# Tuning a nanobody against a Limosilactobacillus dUTPase

Target dUTPase, possibly a single domain of the protein: MINWTTLLHQVIDLELDVDEAKELTIGPEARKQTIFVALDVELAKLANSNGWFNVLDQPTEDAPKAFEHYLKSLELLLLFSAKQQWTHLIVMDQKQWDLIKRTKPTTKLADLNKQYLAIKHFLNDAYYNHRQESFRHAWHLLIKWGMVDLGFSSEEITTKYKELIEQQRAHWVKD

Starting nanobody (VHH): DVQLQASGGGSVQAGGSLRLSCVASQNLPRFYEVGWYRQVPGSQRERVALINLGRISYAGSVEGRFTISRDNAKNSIYLQMNNLKPEDSAVYYCRAVSSSEYWGQGTQVTVSS

A model of the two together, with the target as the first chain:
Amino acid sequence: MINWTTLLHQVIDLELDVDEAKELTIGPEARKQTIFVALDVELAKLANSNGWFNVLDQPTEDAPKAFEHYLKSLELLLLFSAKQQWTHLIVMDQKQWDLIKRTKPTTKLADLNKQYLAIKHFLNDAYYNHRQESFRHAWHLLIKWGMVDLGFSSEEITTKYKELIEQQRAHWVKD
Amino acid sequence: DVQLQASGGGSVQAGGSLRLSCVASQNLPRFYEVGWYRQVPGSQRERVALINLGRISYAGSVEGRFTISRDNAKNSIYLQMNNLKPEDSAVYYCRAVSSSEYWGQGTQVTVSS
């Protein structure tokens, strides 16, 4: 099972370093909204990497980019949980983990549509209506999407998430 | 690490058929996208057929003649090529994608008039 608390601390530490390096002075609500908008964009890029919903165009996807957008979505969702003071909601016991890992992969267009719209619904409900259970549902669906539907392994996620964090740190932060 | 081994190419007369196979060394079910690409010397590799999640798609030039399939129990990806034309002559490469992309070594298909 992935240690989600470790991944959460990594992105929190990154944000602190980037804020210091960039000397950002935005209010707490604007920061939360910025993270939420960035998350929304990365979820759309993840979906577009597969492109199942392209009914008017030829399927065009950048399949190698799907993992990158998944890692960025994890990063931003975890950071959002910190801004909502909901970090206890990302903790997962072995029973919850096993339940998610046993779900059937979603591969049909109609079901992929429903899954994507559910994630967006629950995130919006969590933000606007302060619904912790909606956040937990969106969180579990994002885990399922990457690990069950797209087949990303715990080792790949853990290793490459850390690499992404360090690449972002190196880009924005001097020694 | 995953290796893909392509086979089944060869020479055939126009109108003939070939079946390409690509065997993954392990764990084919974890790849959400599998496909076949082809390349003639001096050109870019072009998409021929894909399975992305549950969706199958083909290049327009091969639609109706080629059929892609996968057998996860055998870690195998197939391309059935019917009614072959000289313009189908190329090296055919299988591809599998998860967190990374993996390519087979290619198999030559030659279609004579």
């Amino acid at each position: 099972m992935i240690n989600w608390t470790t991944l959460l601390h990594q992105v929190i530490d990154l944000e602190l370093d980037v804020d210091e390096a960039k000397e950002l002075t935005i209010g707490p609500e604007a920061r939360k909204q910025t993270i939420f908008v960035a998350l929304d964009v990365e979820l759309a890029k993840l979906a577009n990497s597969n492109g199942w919903f392209n009914v008017l165009d030829q399927p065009t996807e950048d399949a190698p980019k799907a993992f990158e957008h998944y890692l960025k979505s994890l990063e931003l969702l975890l950071l959002f949980s910190a801004k909502q003071q909901w970090t206890h909601l990302i903790v997962m016991d072995q029973k919850q983990w096993d339940l998610i890992k046993r779900t059937k992969p979603t591969t049909k267009l109609a079901d992929l549509n429903k899954q994507y719209l559910a994630i967006k619904h629950f995130l919006n409900d969590a933000y606007y209506n302060h619904r912790q259970e909606s956040f937990r549902h969106a969180w579990h669906l994002l885990i399922k999407w990457g690990m069950v539907d797209l087949g990303f392994s715990s080792e790949e996620i853990t290793t490459k998430y850390k690499e992404l964090i360090e690449q972002q740190r190196a880009h924005w932060v001097k020694d | 690490d995953v290796q893909l081994q392509a086979s089944g190419g060869g020479s055939v007369q126009a109108g003939g058929s070939l079946r390409l196979s690509c065997v993954a060394s392990q764990n084919l079910p974890r790849f959400y996208e599998v496909g076949w690409y082809r390349q003639v010397p001096g050109s870019q590799r072009e998409r021929v057929a894909l399975i992305n999640l549950g969706r199958i798609s083909y290049a327009g030039s091969v639609e109706g003649r080629f059929t892609i399939s996968r057998d996860n129990a055998k870690n195998s990806i197939y391309l059935q090529m019917n009614n072959l034309k000289p313009e189908d002559s190329a090296v055919y490469y299988c591809r599998a994608v998860s967190s990374s992309e993996y390519w087979g070594q290619g198999t030559q298909v030659t279609v004579s008039s």

The starting design sat across a patch of helices and loops, using all three CDRs. Residues are numbered sequentially along each chain, without an antibody scheme. In CDR1, Tyr32 lay against the target's Asn50, Ala63, Leu150 and Phe152. In CDR2, Leu53 met the target's Asn50, Thr107 and Leu112, while Gly54 and Arg55 hydrogen-bonded to target backbone. In CDR3, Val97, Ser99 and Glu101 rested on the target's Ala63, Phe67 and Pro64, respectively.

Every structure and binding outcome here was computed, and nothing was measured. Each trial changed the nanobody and was compared with the current lead, the best design up to that point.

## Trial 1: R30K

R30K exchanged one positive side chain for another in CDR1, where Arg30 only grazed the target's Leu150 and Gly151. The result was a predicted loss, with no reliable pose. Such faint contacts did not explain the sensitivity.

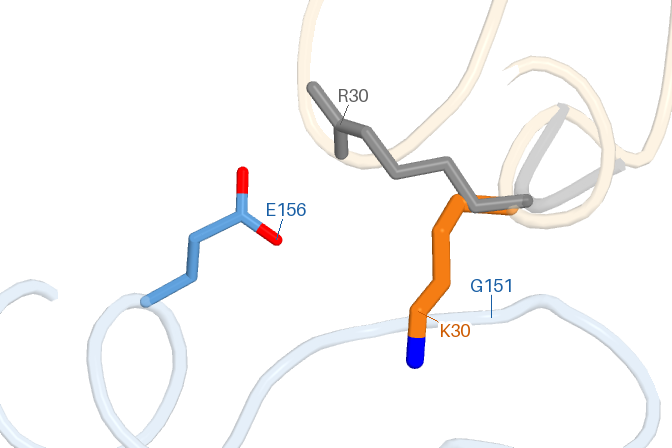
R30K near the target's Gly151 and Glu156, with the old side chain gray, the new one orange and target residues blue. In every panel, a dashed line is a polar contact in that particular model; the text follows the consensus of the predictions, so the two can differ.

## Trial 2: R30N

R30N put a short, neutral amide at the same spot beside the target's Leu150 and Gly151. This too gave a predicted loss and an uncertain placement. In the starting design, arginine apparently offered something its contacts did not reveal.

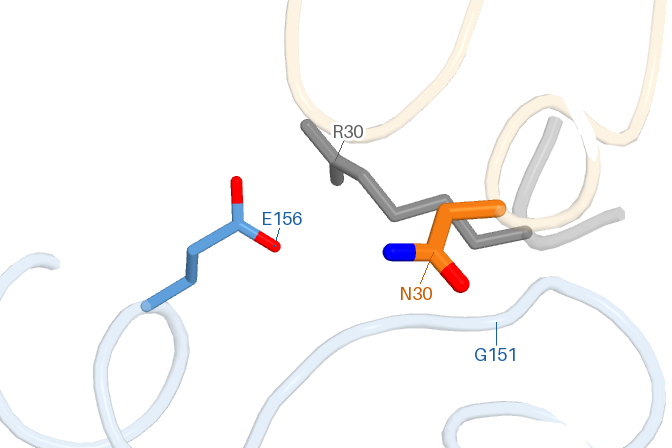
R30N beside the target's Gly151 and Glu156.

## Trial 3: L50R, R95T, S99P

L50R replaced a CDR2 leucine with no consistent target contact, and R95T a CDR3 arginine that brushed the target's Pro64. S99P removed a serine that lay on the target's Phe67 and hydrogen-bonded to Glu156.

A predicted loss followed, without a dependable pose. Proline lacks serine's hydroxyl and constrains the backbone, which may have hurt, though the other changes could also have been responsible.

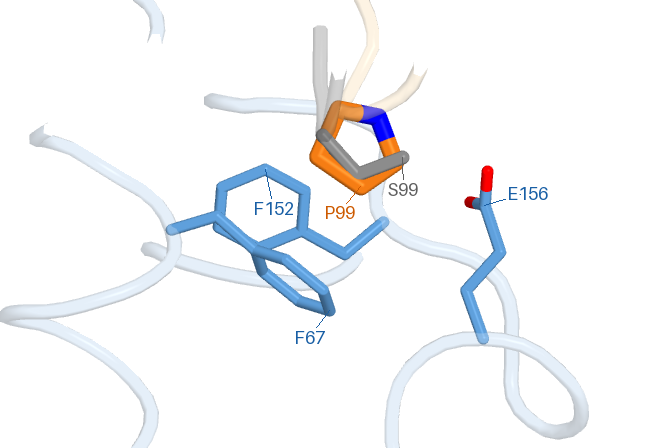
S99P with the target's Phe67, Phe152 and Glu156.

## Trial 4: S99W

S99W alone placed a bulky indole where serine met the target's Phe67 and Glu156. The predicted loss was large, and no clear binding mode emerged. Despite its aromatic neighbor, this position probably needed a small side chain able to hydrogen-bond to the glutamate.

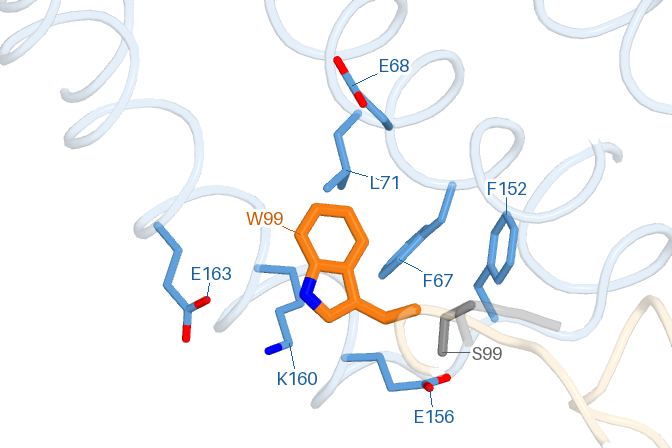
S99W among target residues including Phe67, Phe152 and Glu156.

## Trial 5: Y32W, L53F, G54T

Y32W enlarged the ring that lay against the target's Asn50, Ala63, Leu150 and Phe152 and hydrogen-bonded to Ala63's backbone. L53F made the residue facing the target's Asn50, Thr107 and Leu112 aromatic. G54T added a side chain to a glycine paired backbone to backbone with Thr107.

Together they brought a predicted gain and became the current lead. Trp32 gave up the hydrogen bond and Phe152 but reached the target's Ala66. Phe53 added the target's Leu150, and Thr54 both pressed against Thr107 and bonded to its backbone. Elsewhere, the nanobody's Arg47 and Leu50 engaged the target's Pro59. Fuller packing was the likely benefit, although no change could be credited individually.

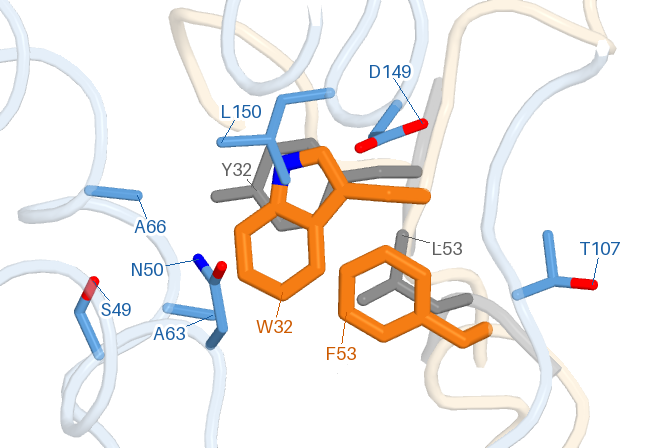
Y32W and L53F with target residues including Asn50, Ala63, Ala66, Thr107 and Leu150.

## Trial 6: N52D, S98R, Y102H

N52D put a negative charge on a CDR2 residue that hydrogen-bonded to the backbone of the target's Asn50. S98R lengthened a CDR3 serine that skimmed the target's Leu150 and Phe152, and Y102H altered a tyrosine with no lasting contact.

The combination suffered a large predicted loss and could not be placed reliably. Aspartate lacks asparagine's side-chain donor, so a broken backbone bond was one possible cause.

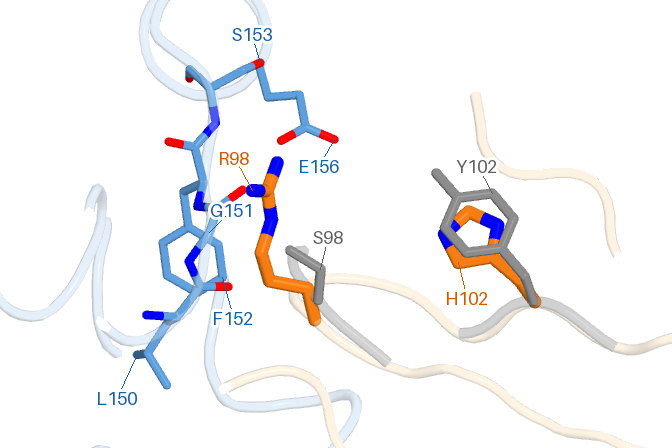
S98R and Y102H, laid onto the earlier design's pose, with the target's Leu150, Gly151, Phe152 and Glu156.

## Trial 7: E33V, N52Y, F53Q

E33V replaced a CDR1 glutamate at the edge of the target's Ala63. N52Y removed the amide bonded to the target's Asn50 backbone, and F53Q the ring against Asn50, Thr107, Leu112 and Leu150.

This was a large predicted loss, with the pose unresolved. Giving up both a hydrogen bond and hydrophobic packing in CDR2 could account for it.

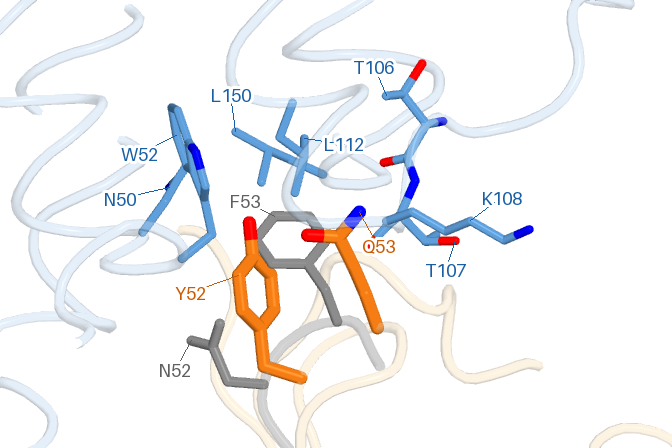
F53Q and N52Y, laid onto the earlier design's pose, near the target's Asn50, Thr107, Leu112 and Leu150.

## Trial 8: R30T, E33W, S98W

R30T removed an arginine that, in the current lead, lay on the target's Gly151 and formed a salt bridge with Glu156. E33W and S98W put tryptophans at positions in light contact with the target's Ala63 and with Leu150 and Phe152, respectively.

Predicted binding showed a large loss, and no convincing pose remained. The indoles may have crowded the interface, while nothing replaced the salt bridge.

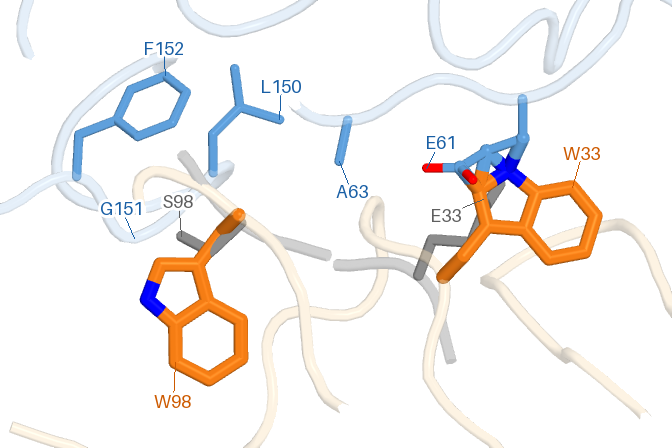
S98W and E33W near the target's Glu61, Ala63, Leu150 and Phe152.

## Trial 9: W32Q, S98F, S99V

W32Q took away the ring covering the target's Asn50, Ala63, Ala66 and Leu150. S98F added one at the fringe of Leu150 and Phe152. S99V replaced the serine that touched the target's Phe67 and Phe152 and bonded to Glu156.

Another large predicted loss resulted, with no settled placement. Glutamine probably could not fill the indole's space, and valine had no hydroxyl for the glutamate.

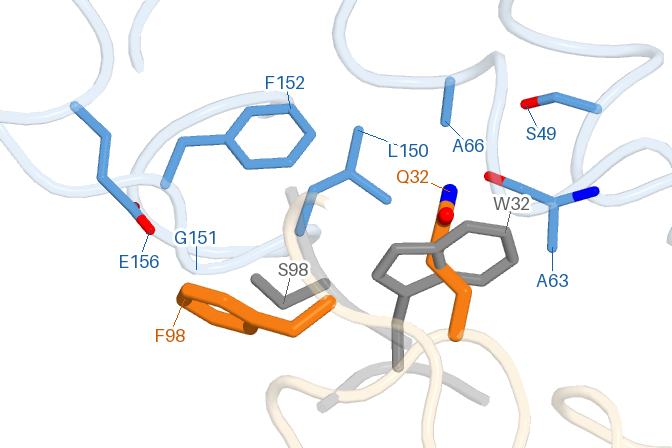
W32Q and S98F with target residues including Ala63, Ala66, Leu150 and Phe152.

## Trial 10: R30N, R55Q, S98R

R30N removed the arginine engaging the target's Gly151 and Glu156. R55Q neutralized a CDR2 arginine, by then hydrogen-bonded to the backbone of the target's Asn54. S98R placed arginine where serine skimmed the target's Leu150 and Phe152.

The set produced a large predicted gain and became the current lead. Asn30 only brushed the target's Leu150 and Gly151, while Gln55 settled against Leu109. Arg98 lay on the target's Gly151, hydrogen-bonded to its backbone and formed a salt bridge with Glu156.

Arg98 seemed to have taken over Arg30's role. That could explain why R30N, unfavorable alone in the starting design, and S98R, part of a losing set that kept Arg30, did well together. The contribution of R55Q was not separated.

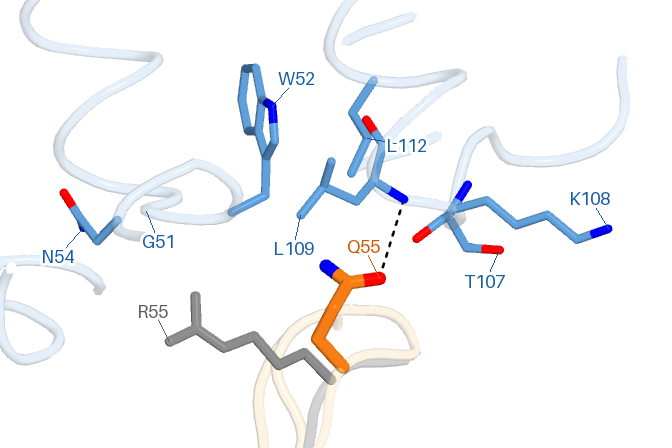
R55Q near target residues including Gly51, Asn54 and Leu109.

## Trial 11: N30K, Q55D, R95L

N30K restored a positive charge beside the target's Leu150 and Gly151. Q55D put an acid where glutamine met the target's Leu109, and R95L replaced an arginine lightly touching Glu61, Ala63 and Pro64.

They came with a large predicted loss and no trustworthy pose. Aspartate may have suited the leucine poorly, and losing a positive charge near the target's Glu61 may also have mattered.

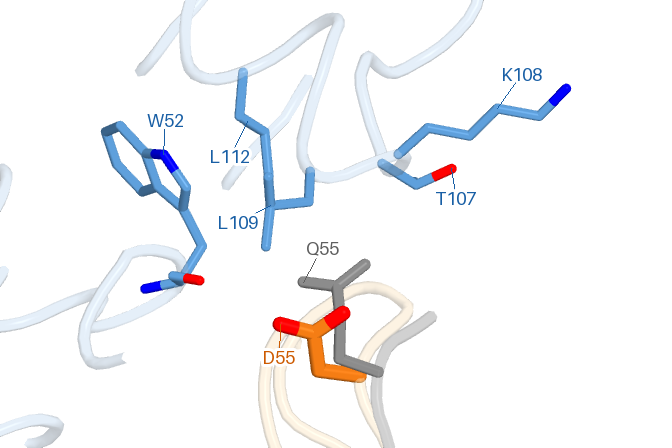
Q55D, laid onto the earlier design's pose, near the target's Thr107, Lys108 and Leu109.

## Trial 12: R98Y

R98Y alone replaced the arginine that held the target's Gly151 and Glu156. It caused a large predicted loss, leaving the placement uncertain. Tyrosine can hydrogen-bond but cannot form that salt bridge, which suggested that this lead relied on arginine's charge and reach.

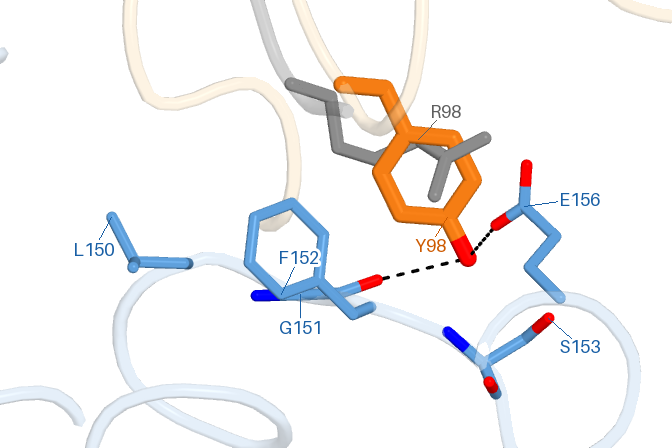
R98Y with the target's Gly151, Phe152 and Glu156.

## Trial 13: F53W, V97T, R98S

F53W enlarged the ring against the target's Asn50, Thr107, Leu112 and Leu150. V97T made the contact with the target's Ala63 more polar, and R98S removed the arginine bonded to Gly151 and Glu156.

The predicted loss was large, and no firm pose was found. With Arg30 already gone, neither position offered the target's Glu156 a positive partner. That likely cost obscured the effects of the other changes.

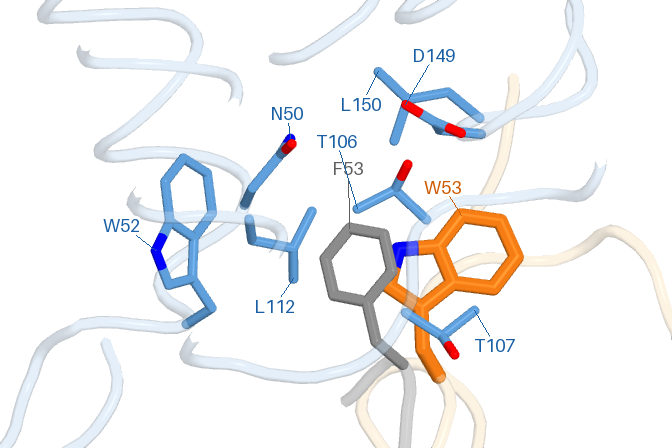
F53W, laid onto the earlier design's pose, among the target's Asn50, Thr107, Leu112 and Leu150.

## Trial 14: L50W, V97I, R98Y

L50W and V97I added bulk to residues resting on the target's Pro59 and Ala63, respectively. R98Y again replaced the arginine at the target's Gly151 and Glu156.

A large predicted loss followed, with no credible placement. R98Y had done as much alone, so the trial showed only that the larger side chains did not rescue it.

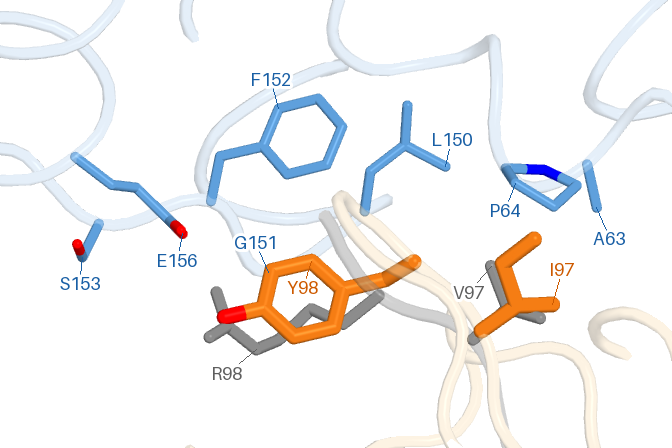
R98Y and V97I, laid onto the earlier design's pose, near the target's Ala63, Pro64, Gly151 and Glu156.

## Trial 15: F53V, T54G, E101D

F53V shrank the residue spanning the target's Asn50, Thr107, Leu112 and Leu150. T54G removed the threonine that lay on Thr107 and bonded to its backbone. E101D shortened a CDR3 side chain resting on the target's Pro64.

The outcome was a large predicted loss, though a pose was retained. Val53 reached only the target's Thr107, and Gly54 had no consistent contact. Asp101 still met the target's Pro64, now joined by the nanobody's Arg95. The thinned CDR2 contacts were the likeliest cause.

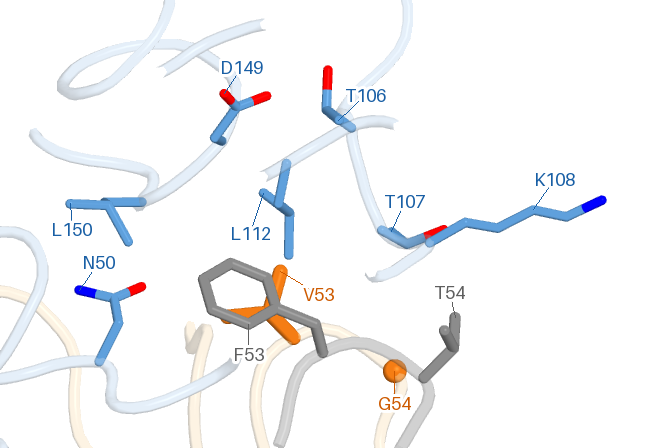
F53V and T54G with target residues including Asn50, Thr107, Leu112 and Leu150.

## Trial 16: T54Y, Q55Y, R98M

T54Y and Q55Y installed rings where threonine held the target's Thr107 and glutamine met Leu109. R98M substituted a long, neutral chain for the arginine at the target's Gly151 and Glu156.

The variant showed a large predicted loss and lacked a reliable pose. Methionine's length probably could not replace arginine's polar bonds, and the tyrosines may have crowded the target loop.

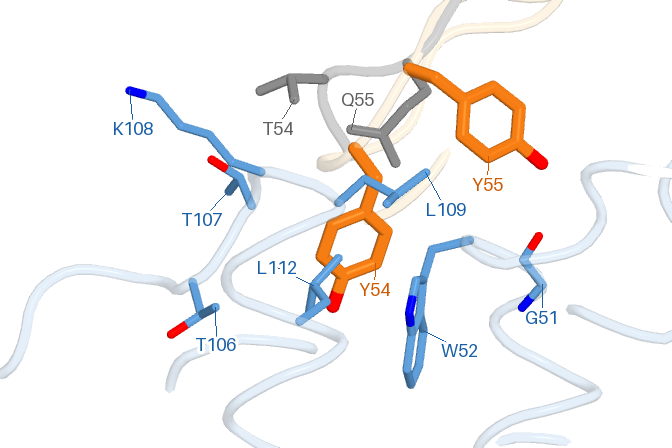
T54Y and Q55Y, laid onto the earlier design's pose, near the target's Thr107, Lys108 and Leu109.

## Trial 17: W32Y, F53L, R98S

W32Y and F53L restored the starting residues at two positions that shared the target's Asn50 and Leu150. R98S did the same at the position bonded to the target's Gly151 and Glu156.

These reversions gave a large predicted loss and no definite binding mode. Reduced packing and the missing salt bridge probably both contributed.

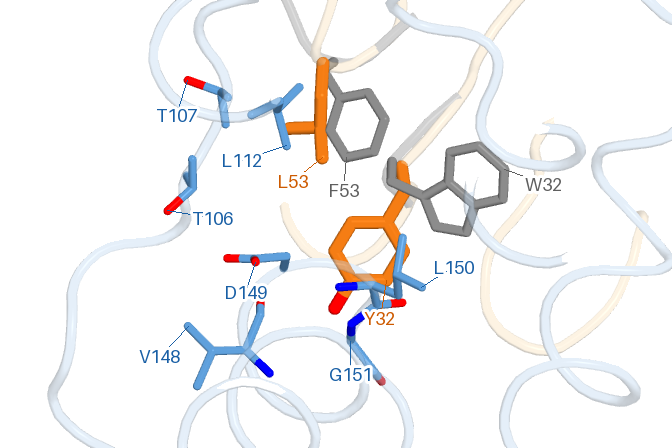
F53L and W32Y, laid onto the earlier design's pose, with the target's Thr107, Leu112 and Leu150.

## Trial 18: E33Q

E33Q removed the charge, but kept the shape, of a glutamate that grazed the target's Asn50 and Ala63. It yielded a predicted gain and became the current lead.

Gln33 only brushed the target's Ala63, while the nanobody's Arg95 packed against Pro64. These contacts explained little. Neutralization may have eased repulsion from the target's Glu61, although valine and tryptophan here had appeared only in losing combinations.

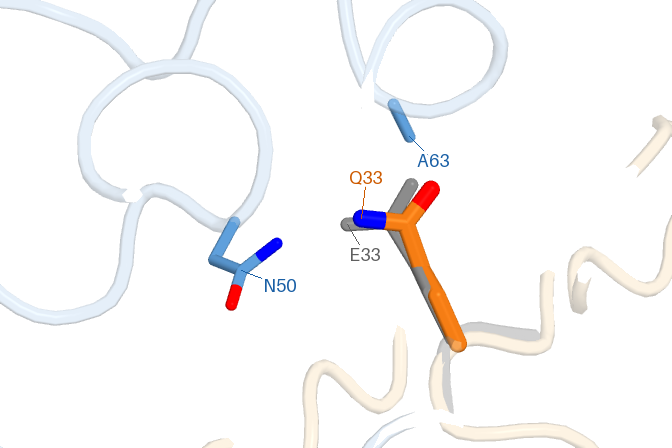
E33Q beside the target's Asn50 and Ala63.

## The final design and what the target favored

The best design carried R30N, Y32W, E33Q, L53F, G54T, R55Q and S98R. It showed a large predicted gain over the start, with a confidently modelled interface.

Final nanobody: DVQLQASGGGSVQAGGSLRLSCVASQNLPNFWQVGWYRQVPGSQRERVALINFTQISYAGSVEGRFTISRDNAKNSIYLQMNNLKPEDSAVYYCRAVRSSEYWGQGTQVTVSS

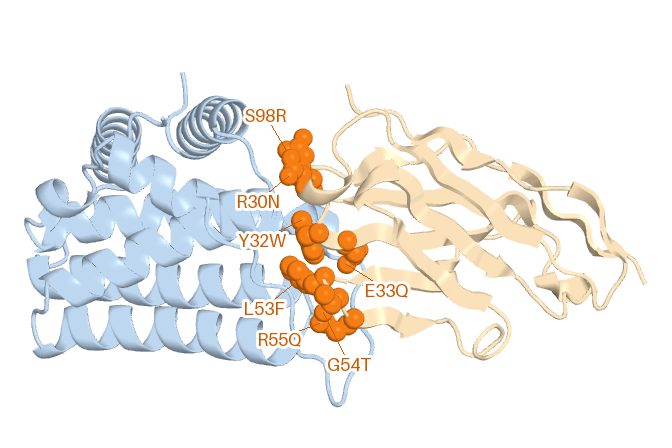
The whole final complex, with the target pale blue, the nanobody pale orange and the side chains that differ from the start as orange spheres.

The predictions favored an aromatic core, with the nanobody's Trp32 and Phe53 sharing the target's Asn50 and Leu150. Beside it, the nanobody's Asn52 bonded to the backbone of the target's Asn50 and Gly51, Thr54 held Thr107, and Gln55 lay on Leu109. These preferences came from combined changes, so their individual weights remained uncertain.

Single changes gave firmer guidance, favoring arginine at nanobody position 98 and small, polar serine at 99, both directed at the target's Glu156, along with neutral glutamine at 33. The target's acidic Glu61 was met by salt bridges from the nanobody's Arg47 and Arg95 and a hydrogen bond from framework Tyr37. The nanobody's Val97 and Glu101 covered the target's Ala63 and Pro64.

The predictions argued against bulky rings at nanobody positions 98 and 99, shrinking the aromatic core, and replacing Asn52. They also disfavored giving up Arg30 unless another arginine was in place to serve the target's Glu156.